# Mutating a minibinder against AllS

AllS is an HTH-type transcriptional activator from Pseudomonadota, and the sequence used here may cover just one domain. The binding site was a largely helical, hydrophobic surface with polar residues around it.

Target sequence: MGCTDKVFCEKLIMLSTESLIAFTTIMDCGSFTAAADKLGVTASNVSRSLAQLEKQLGVRLLTRTTRRLDLTAEGAWLLERAA

Starting minibinder, 94 residues: PSLFARVLSLTRLMSGLSIRQLKSRLDAINKAARDADEPARRMIRRLARAGRARYRAARRAGASPEELRRILIQTYVRFALALAAHGYPVPPAD

Predicted structure:
Amino acid sequence: MGCTDKVFCEKLIMLSTESLIAFTTIMDCGSFTAAADKLGVTASNVSRSLAQLEKQLGVRLLTRTTRRLDLTAEGAWLLERAA
Amino acid sequence: PSLFARVLSLTRLMSGLSIRQLKSRLDAINKAARDADEPARRMIRRLARAGRARYRAARRAGASPEELRRILIQTYVRFALALAAHGYPVPPAD
Repeated sequence: MGCTDKVFCEKLIMLSTESLIAFTTIMDCGSFTAAADKLGVTASNVSRSLAQLEKQLGVRLLTRTTRRLDLTAEGAWLLERAA
Repeated sequence: PSLFARVLSLTRLMSGLSIRQLKSRLDAINKAARDADEPARRMIRRLARAGRARYRAARRAGASPEELRRILIQTYVRFALALAAHGYPVPPAD
């Protein structure tokens, strides 16, 4: 039996809803600016919410080094896209 | 799907619900949790107290309906995760 679901569940319980909504909206819209417009907040607030989520998870979810947003390998693992 | 993917799906679905619908979902999941083992029930009671306290404090502070909804969504997702952590099924989002 590997790492228990209980430990991972406890990590997920501590995530903020604001951060989760921000991440799903960024993924749906494909940009920080579009997500900010949809949520009625600033792009800075969206960026901060994503950073908080990544800090809580201990991994980066999205690349920010280009004009485009892509899932990292760690992000894909968490969403089961790499499977 | 992964547990994280299920959390995102629940968050996305609950984000489309009104405060009334969210309260109804919270009542249903809380009622279902009464049949859980004591460790799970204790955790869910603690999460319910915290969620109710946050909601009441936000309401007194004049929080927007959107802020109030976010509190209810968070409370629901935490309930679902607490059930999953103790081996109980997560209620479907539909």

All structures and binding changes were computed, and none was checked by experiment.

The binder initially used helices 1 and 4. On helix 1, Phe4 sat among the target's Phe8, Leu12, Phe23, Leu57, Leu78 and Leu79, while Arg12 paired with target Asp28. Helix 4 lay across target Cys9, Leu12, Ile13 and Thr17. Each design was made from, and compared with, the best one so far, which I call the baseline.

## P1R and R12Q

P1R with R12Q made predicted binding far worse. The binder's Pro1 had no steady partner, but Arg12 had rested on target Thr24 and formed a salt bridge with Asp28. The variant could not be placed reliably. Neutral glutamine cannot keep that charge pair, a plausible cause, though neither mutation was tested alone.

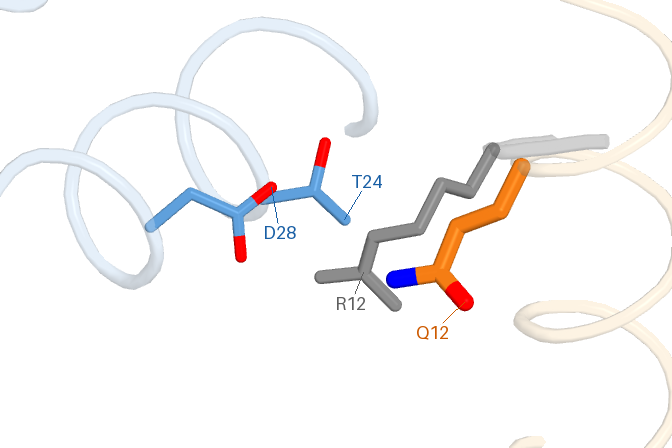
R12Q overlaid on the earlier pose, with the old side chain gray, the new one orange, and target Thr24 and Asp28 blue. The close-ups each come from a single predicted structure, whose polar contacts are dashed; the text follows the consensus of the predictions, so the two can differ.

## T11V and A85Y

For the T11V and A85Y variant, predicted affinity rose. On helix 1, Val11 kept threonine's contacts with target Leu20 and Ile21, offering these hydrophobic partners a methyl in place of a hydroxyl. On helix 4, Ala85 had touched only target Cys9, whereas Tyr85 also reached Lys6 and hydrogen-bonded to Glu10. The binder's Arg70 gained contact with target Glu18. Either mutation could have helped, and both entered the baseline.

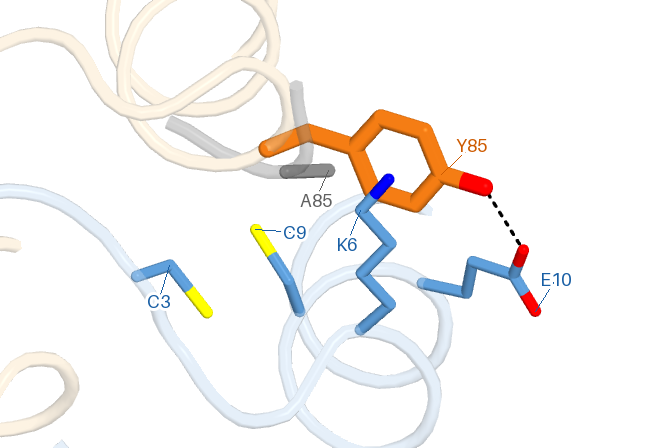
A85Y beside target Cys3, Lys6, Cys9 and Glu10.

## S2A and Y85Q

Following S2A and Y85Q, modelled binding was much weaker, with no dependable pose. The binder's Ser2, just before helix 1, had hydrogen-bonded to the backbone of target Leu78 and Leu79. Alanine lacks that hydroxyl, and glutamine lacks the ring of Tyr85, so either loss may have mattered.

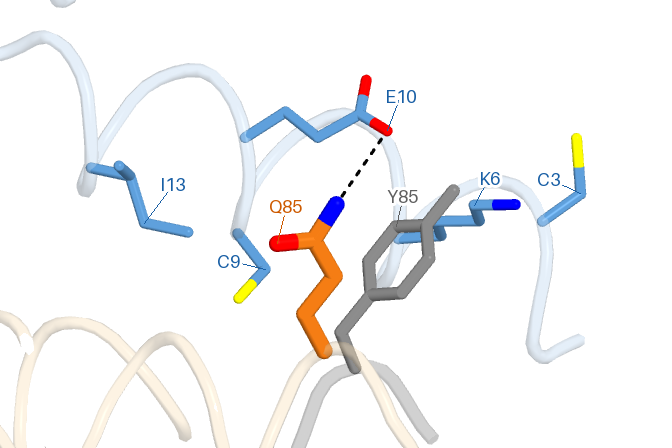
Y85Q beside target Lys6, Cys9 and Glu10.

## I73K and Y85I

I73K with Y85I was predicted to weaken binding greatly, leaving the placement uncertain. Both sat on helix 4. Lysine put a charge where Ile73 had met target Thr17, and isoleucine could not reproduce tyrosine's hydrogen bond to target Glu10.

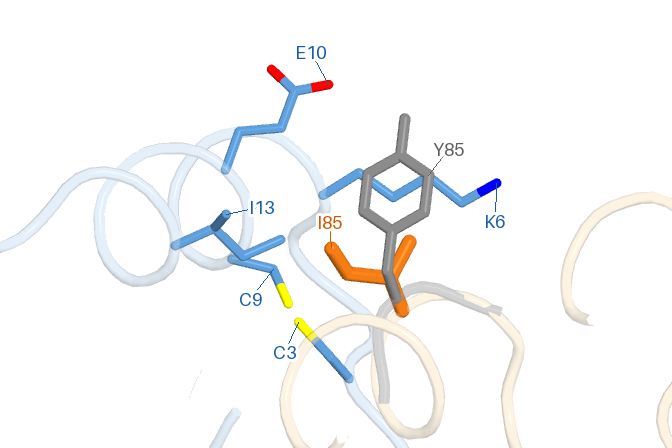
Y85I on the earlier pose, near target Lys6, Cys9 and Glu10.

## A5F and Y85N

The binder carrying A5F and Y85N fell far short of the baseline in predicted binding, and no convincing complex emerged. Phenylalanine may have crowded the spot where Ala5, on helix 1, met target Leu79. Asparagine was probably too short to span tyrosine's target partners.

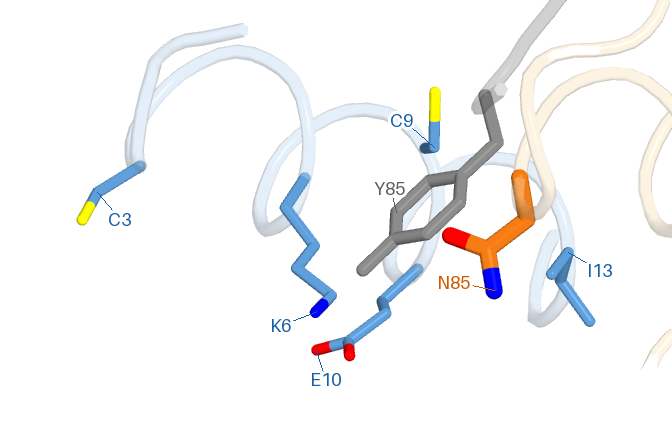
Y85N beside target Lys6, Cys9 and Glu10.

## L3Q and Y88E

Under L3Q and Y88E, computed binding was far worse and the pose unresolved. Leu3, on helix 1, had covered target Cys3, Cys9 and Leu12, while the binder's loop residue Tyr88 only grazed target Met1 and Gly2. A polar amide on that nonpolar patch seemed the likelier problem, though it was not isolated.

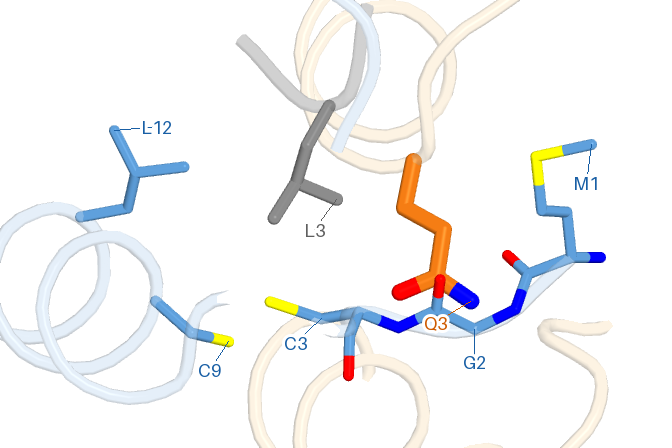
L3Q on the earlier pose, near target Cys3, Cys9 and Leu12.

## F4M and V7Q

F4M with V7Q made the binder bind far worse in the prediction, with no trustworthy orientation. Flexible methionine may have filled the target's hydrophobic pocket less well than the Phe4 ring. One helical turn along, glutamine added polarity where Val7 had brushed target Leu12 and Leu20.

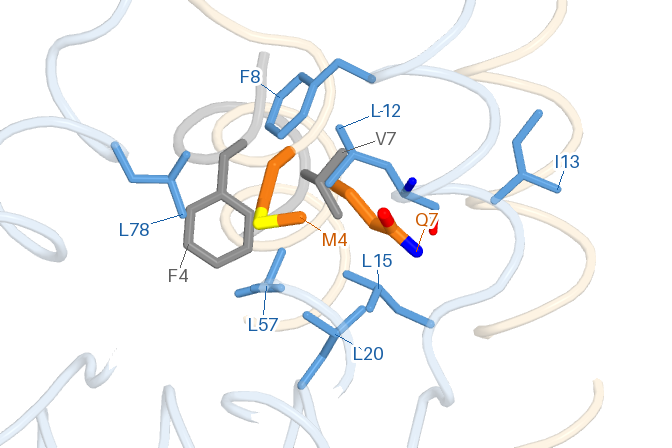
F4M and V7Q on the earlier pose, near target Phe8, Leu12, Leu20, Leu57 and Leu78.

## L3M and A5S

For the L3M and A5S variant, predicted affinity stayed about level. The binder's Met3 kept target Cys3 and Leu12 and traded Cys9 for Ala83, while Ser5 still met target Leu79. Elsewhere, Tyr85 gained a backbone hydrogen bond with target Lys6, and Phe4 lost target Leu12. Similarly sized replacements seemed tolerable here, but neither was kept.

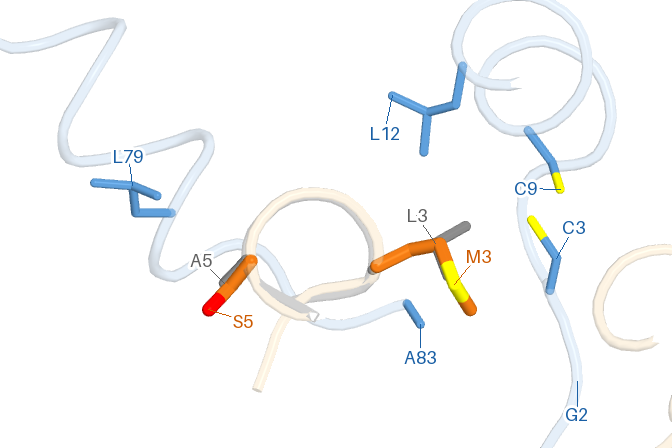
L3M and A5S beside target Cys3, Leu12, Leu79 and Ala83.

## A5Y and R12Q

Following A5Y and R12Q, expected binding was much weaker and the complex ill defined. Tyrosine added bulk beside target Leu79, and glutamine removed the charge facing target Asp28. Both echoed earlier setbacks on helix 1, but their effects could not be separated.

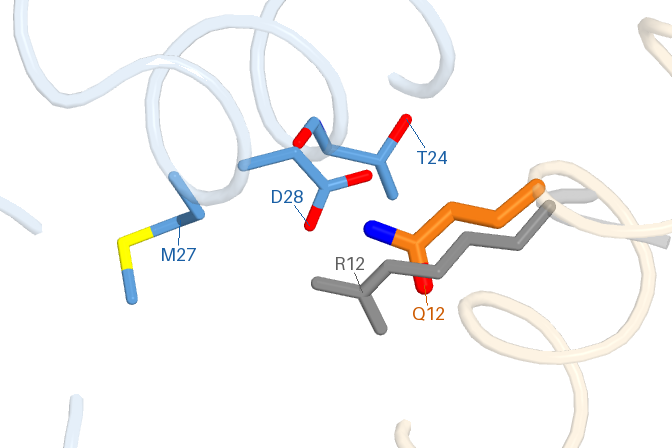
R12Q on the earlier pose, near target Thr24, Met27 and Asp28.

## L3W and I73A

L3W with I73A was predicted to weaken binding sharply, and no reliable arrangement was found. Binder position 3 had accepted methionine, but tryptophan may have been too bulky beside target Cys9 and Leu12. Alanine at binder position 73 removed most of the side chain that had met target Thr17.

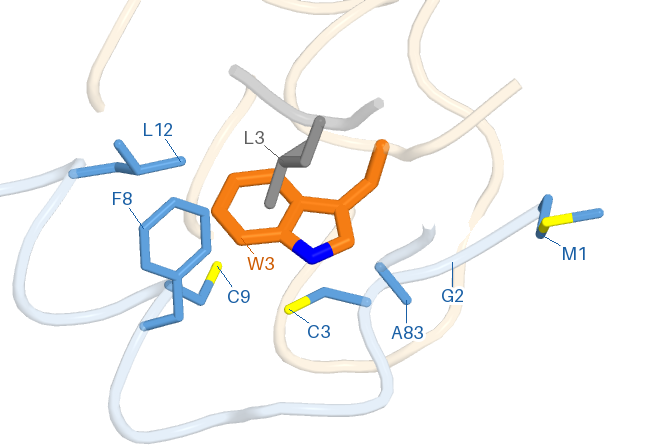
L3W on the earlier pose, near target Cys3, Cys9 and Leu12.

## R6M and R78I

The binder carrying R6M and R78I greatly underperformed the baseline in modelled binding and had no clear position. Arg6, on helix 1, had lacked a steady partner. Arg78, on helix 4, had lain against target Ile13 and hydrogen-bonded to its backbone. An isoleucine side chain cannot donate that bond, which may explain the drop.

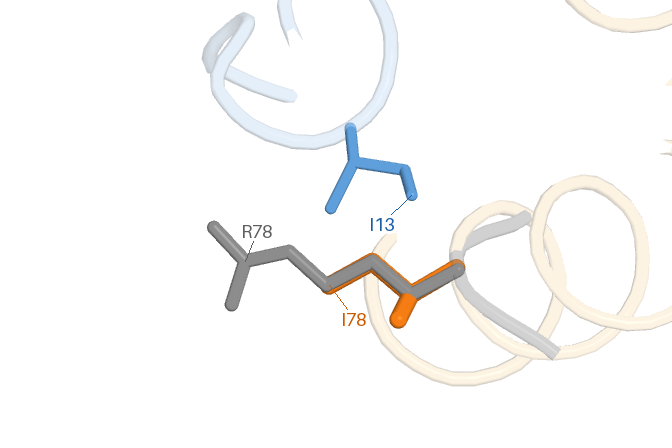
R78I on the earlier pose, near target Ile13.

## Q74D and R78S

Under Q74D and R78S, predicted binding was far worse, with the geometry in doubt. On helix 4, aspartate put a shorter, charged group where Gln74 had touched target Thr17. Serine can donate a hydrogen bond, but probably lacked the reach to replace arginine at target Ile13.

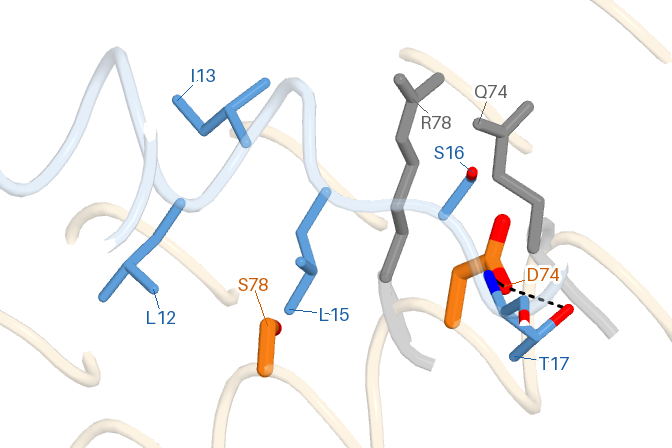
Q74D and R78S beside target Ile13, Ser16 and Thr17.

## I73Y and L81F

I73Y with L81F made computed binding much poorer and gave no credible pose. On helix 4, Ile73 had met target Thr17, and Leu81 had nestled among target Cys9, Leu12 and Ile13. Larger, rigid rings may not have fitted where these aliphatic side chains did.

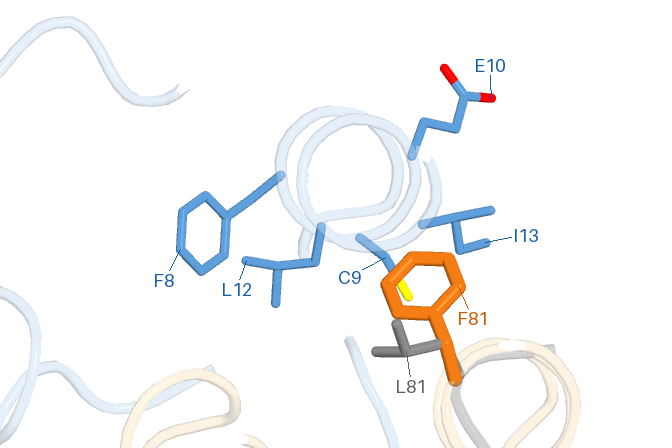
L81F on the earlier pose, near target Cys9, Leu12 and Ile13.

## Q74K and Y85A

For the Q74K and Y85A variant, predicted affinity fell steeply, and the placement was unreliable. Alanine gave up tyrosine's reach to target Lys6 and Glu10. Yet the starting binder had formed an interface with Ala85, so the new charge beside target Thr17 may also have contributed.

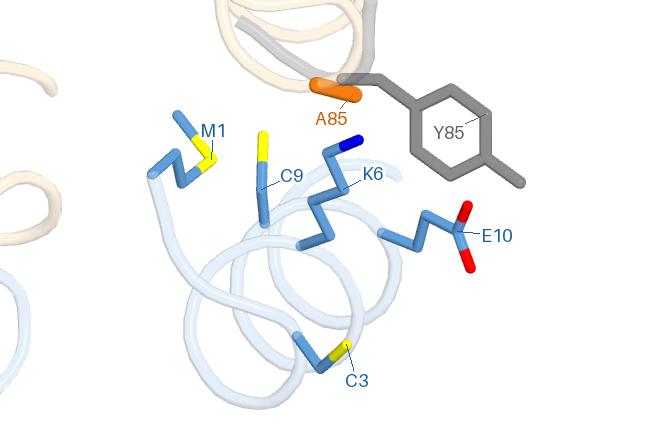
Y85A beside target Lys6, Cys9 and Glu10.

## R70L and P89K

Following R70L and P89K, the binder was predicted to bind more weakly. Arg70, on helix 4, had contacted target Glu18, whereas leucine only skimmed Thr17 and Ile21. In the binder's loop, Lys89 lost proline's faint contact with target Met1 and Gly2. Removing a positive side chain beside a glutamate was one plausible cost.

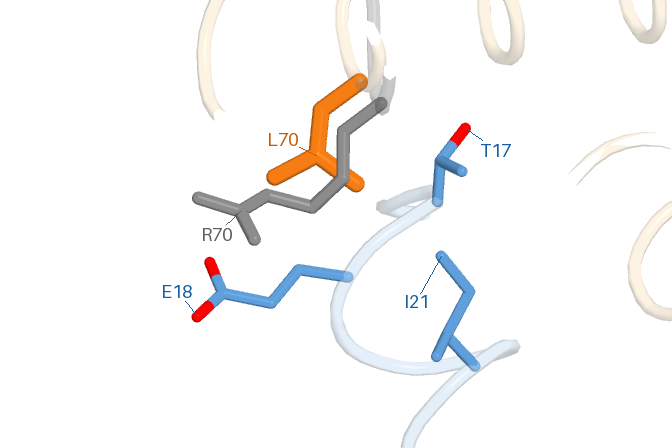
R70L beside target Thr17, Glu18 and Ile21.

## P39E and L47F

P39E with L47F was predicted to strengthen binding. Both sat on helix 3, and neither original residue had steadily touched the target. Phe47 now reached target Ile13, joining the binder's Arg78 and Leu81 around that hydrophobic side chain. Better burial was a reasonable explanation, although Glu39, still without a partner, could have steadied the helix by replacing proline. Both mutations joined the baseline.

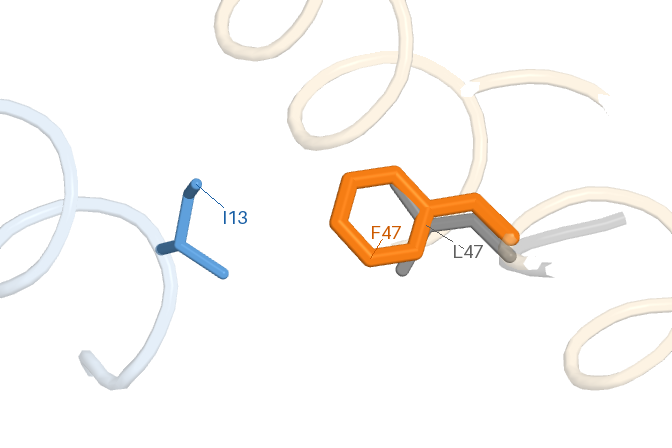
L47F beside target Ile13.

## Q74E and L81S

The binder carrying Q74E and L81S lagged far behind the new baseline in predicted binding. Its Glu74 met target Thr17 more fully than glutamine had, but Ser81 kept only target Ile13, losing Cys9 and Leu12. Among other shifts, Arg12 left target Thr24 and Arg70 left target Glu18. Small, polar serine probably covered the hydrophobic patch poorly.

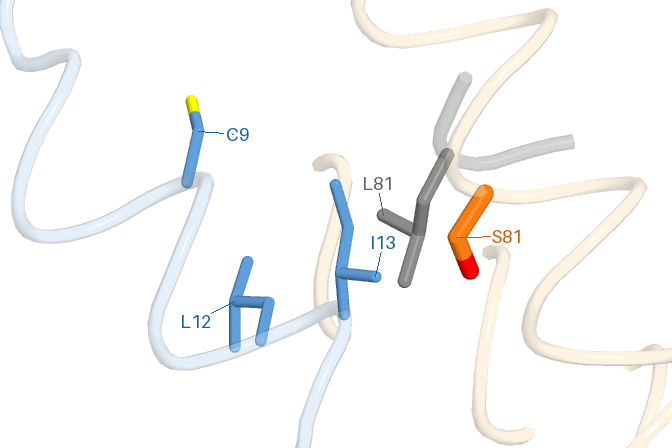
L81S beside target Cys9, Leu12 and Ile13.

## R70A and Q74M

Under R70A and Q74M, modelled binding was worse. The binder's Ala70 made a backbone hydrogen bond with target Thr17, and Met74 lay against target Ser16 and Thr17, where glutamine had made only glancing contact. These gains apparently did not repay losing arginine's contacts with target Glu18 and Ile21.

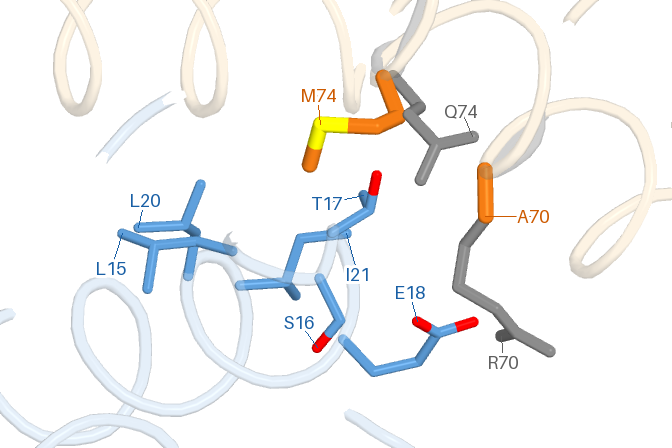
R70A and Q74M beside target Ser16, Thr17, Glu18 and Ile21.

## F4V and L8I

F4V with L8I made predicted binding far worse, with no settled pose. Valine was probably too small for the pocket that Phe4 had filled. Isoleucine moved the branch point where the binder's Leu8 had met target Phe23 and Thr24, possibly disturbing helix 1 further.

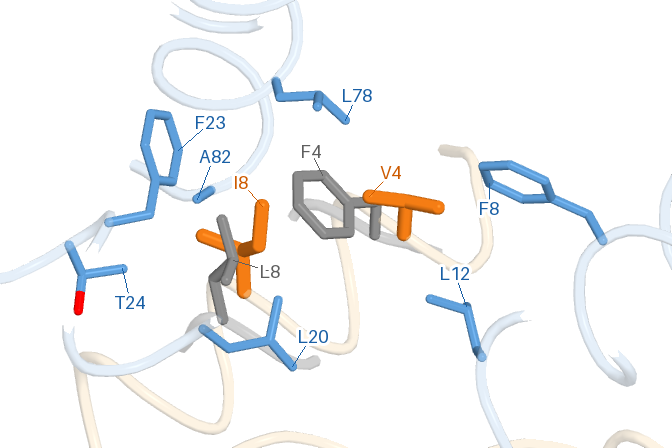
F4V and L8I on the earlier pose, near target Phe8, Leu12, Phe23, Thr24 and Leu78.

## What AllS wanted from a binder

The best design carried T11V, P39E, L47F and A85Y. It was predicted to bind far better than the starting binder, with a confidently modelled interface.

Final sequence: PSLFARVLSLVRLMSGLSIRQLKSRLDAINKAARDADEEARRMIRRFARAGRARYRAARRAGASPEELRRILIQTYVRFALALAYHGYPVPPAD

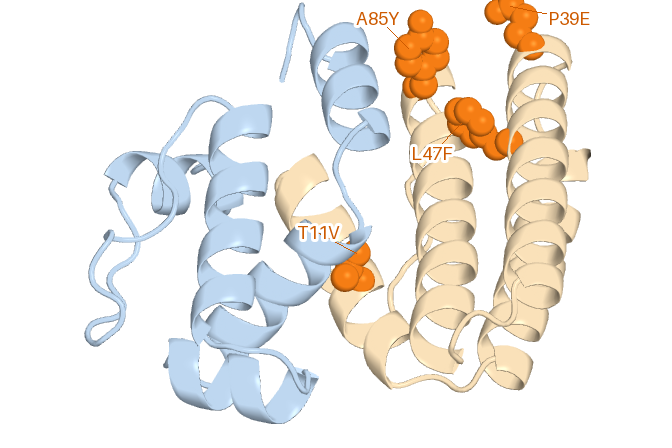
The final complex, with the target pale blue, the binder pale orange and the mutated side chains as orange spheres.

On helix 1, the predictions favored aromatic Phe4 in the target's hydrophobic pocket, nonpolar side chains of moderate size at positions 3, 8 and 11, and a small residue at 5. On helix 4, they favored aliphatic Ile73 and Leu81, plus Tyr85 reaching target Lys6 and Glu10. Phe47 added cover over target Ile13 from helix 3.

They also favored keeping the binder's polar anchors: Ser2 and Arg78 bonded to target backbone, Arg12 paired with target Asp28, and Arg70 beside target Glu18. They argued against removing these anchors, making hydrophobic contacts polar, shrinking positions 4 or 85, or putting large rings at 3, 5, 73 or 81. Because the mutations came in pairs, each preference for a single position remained an inference.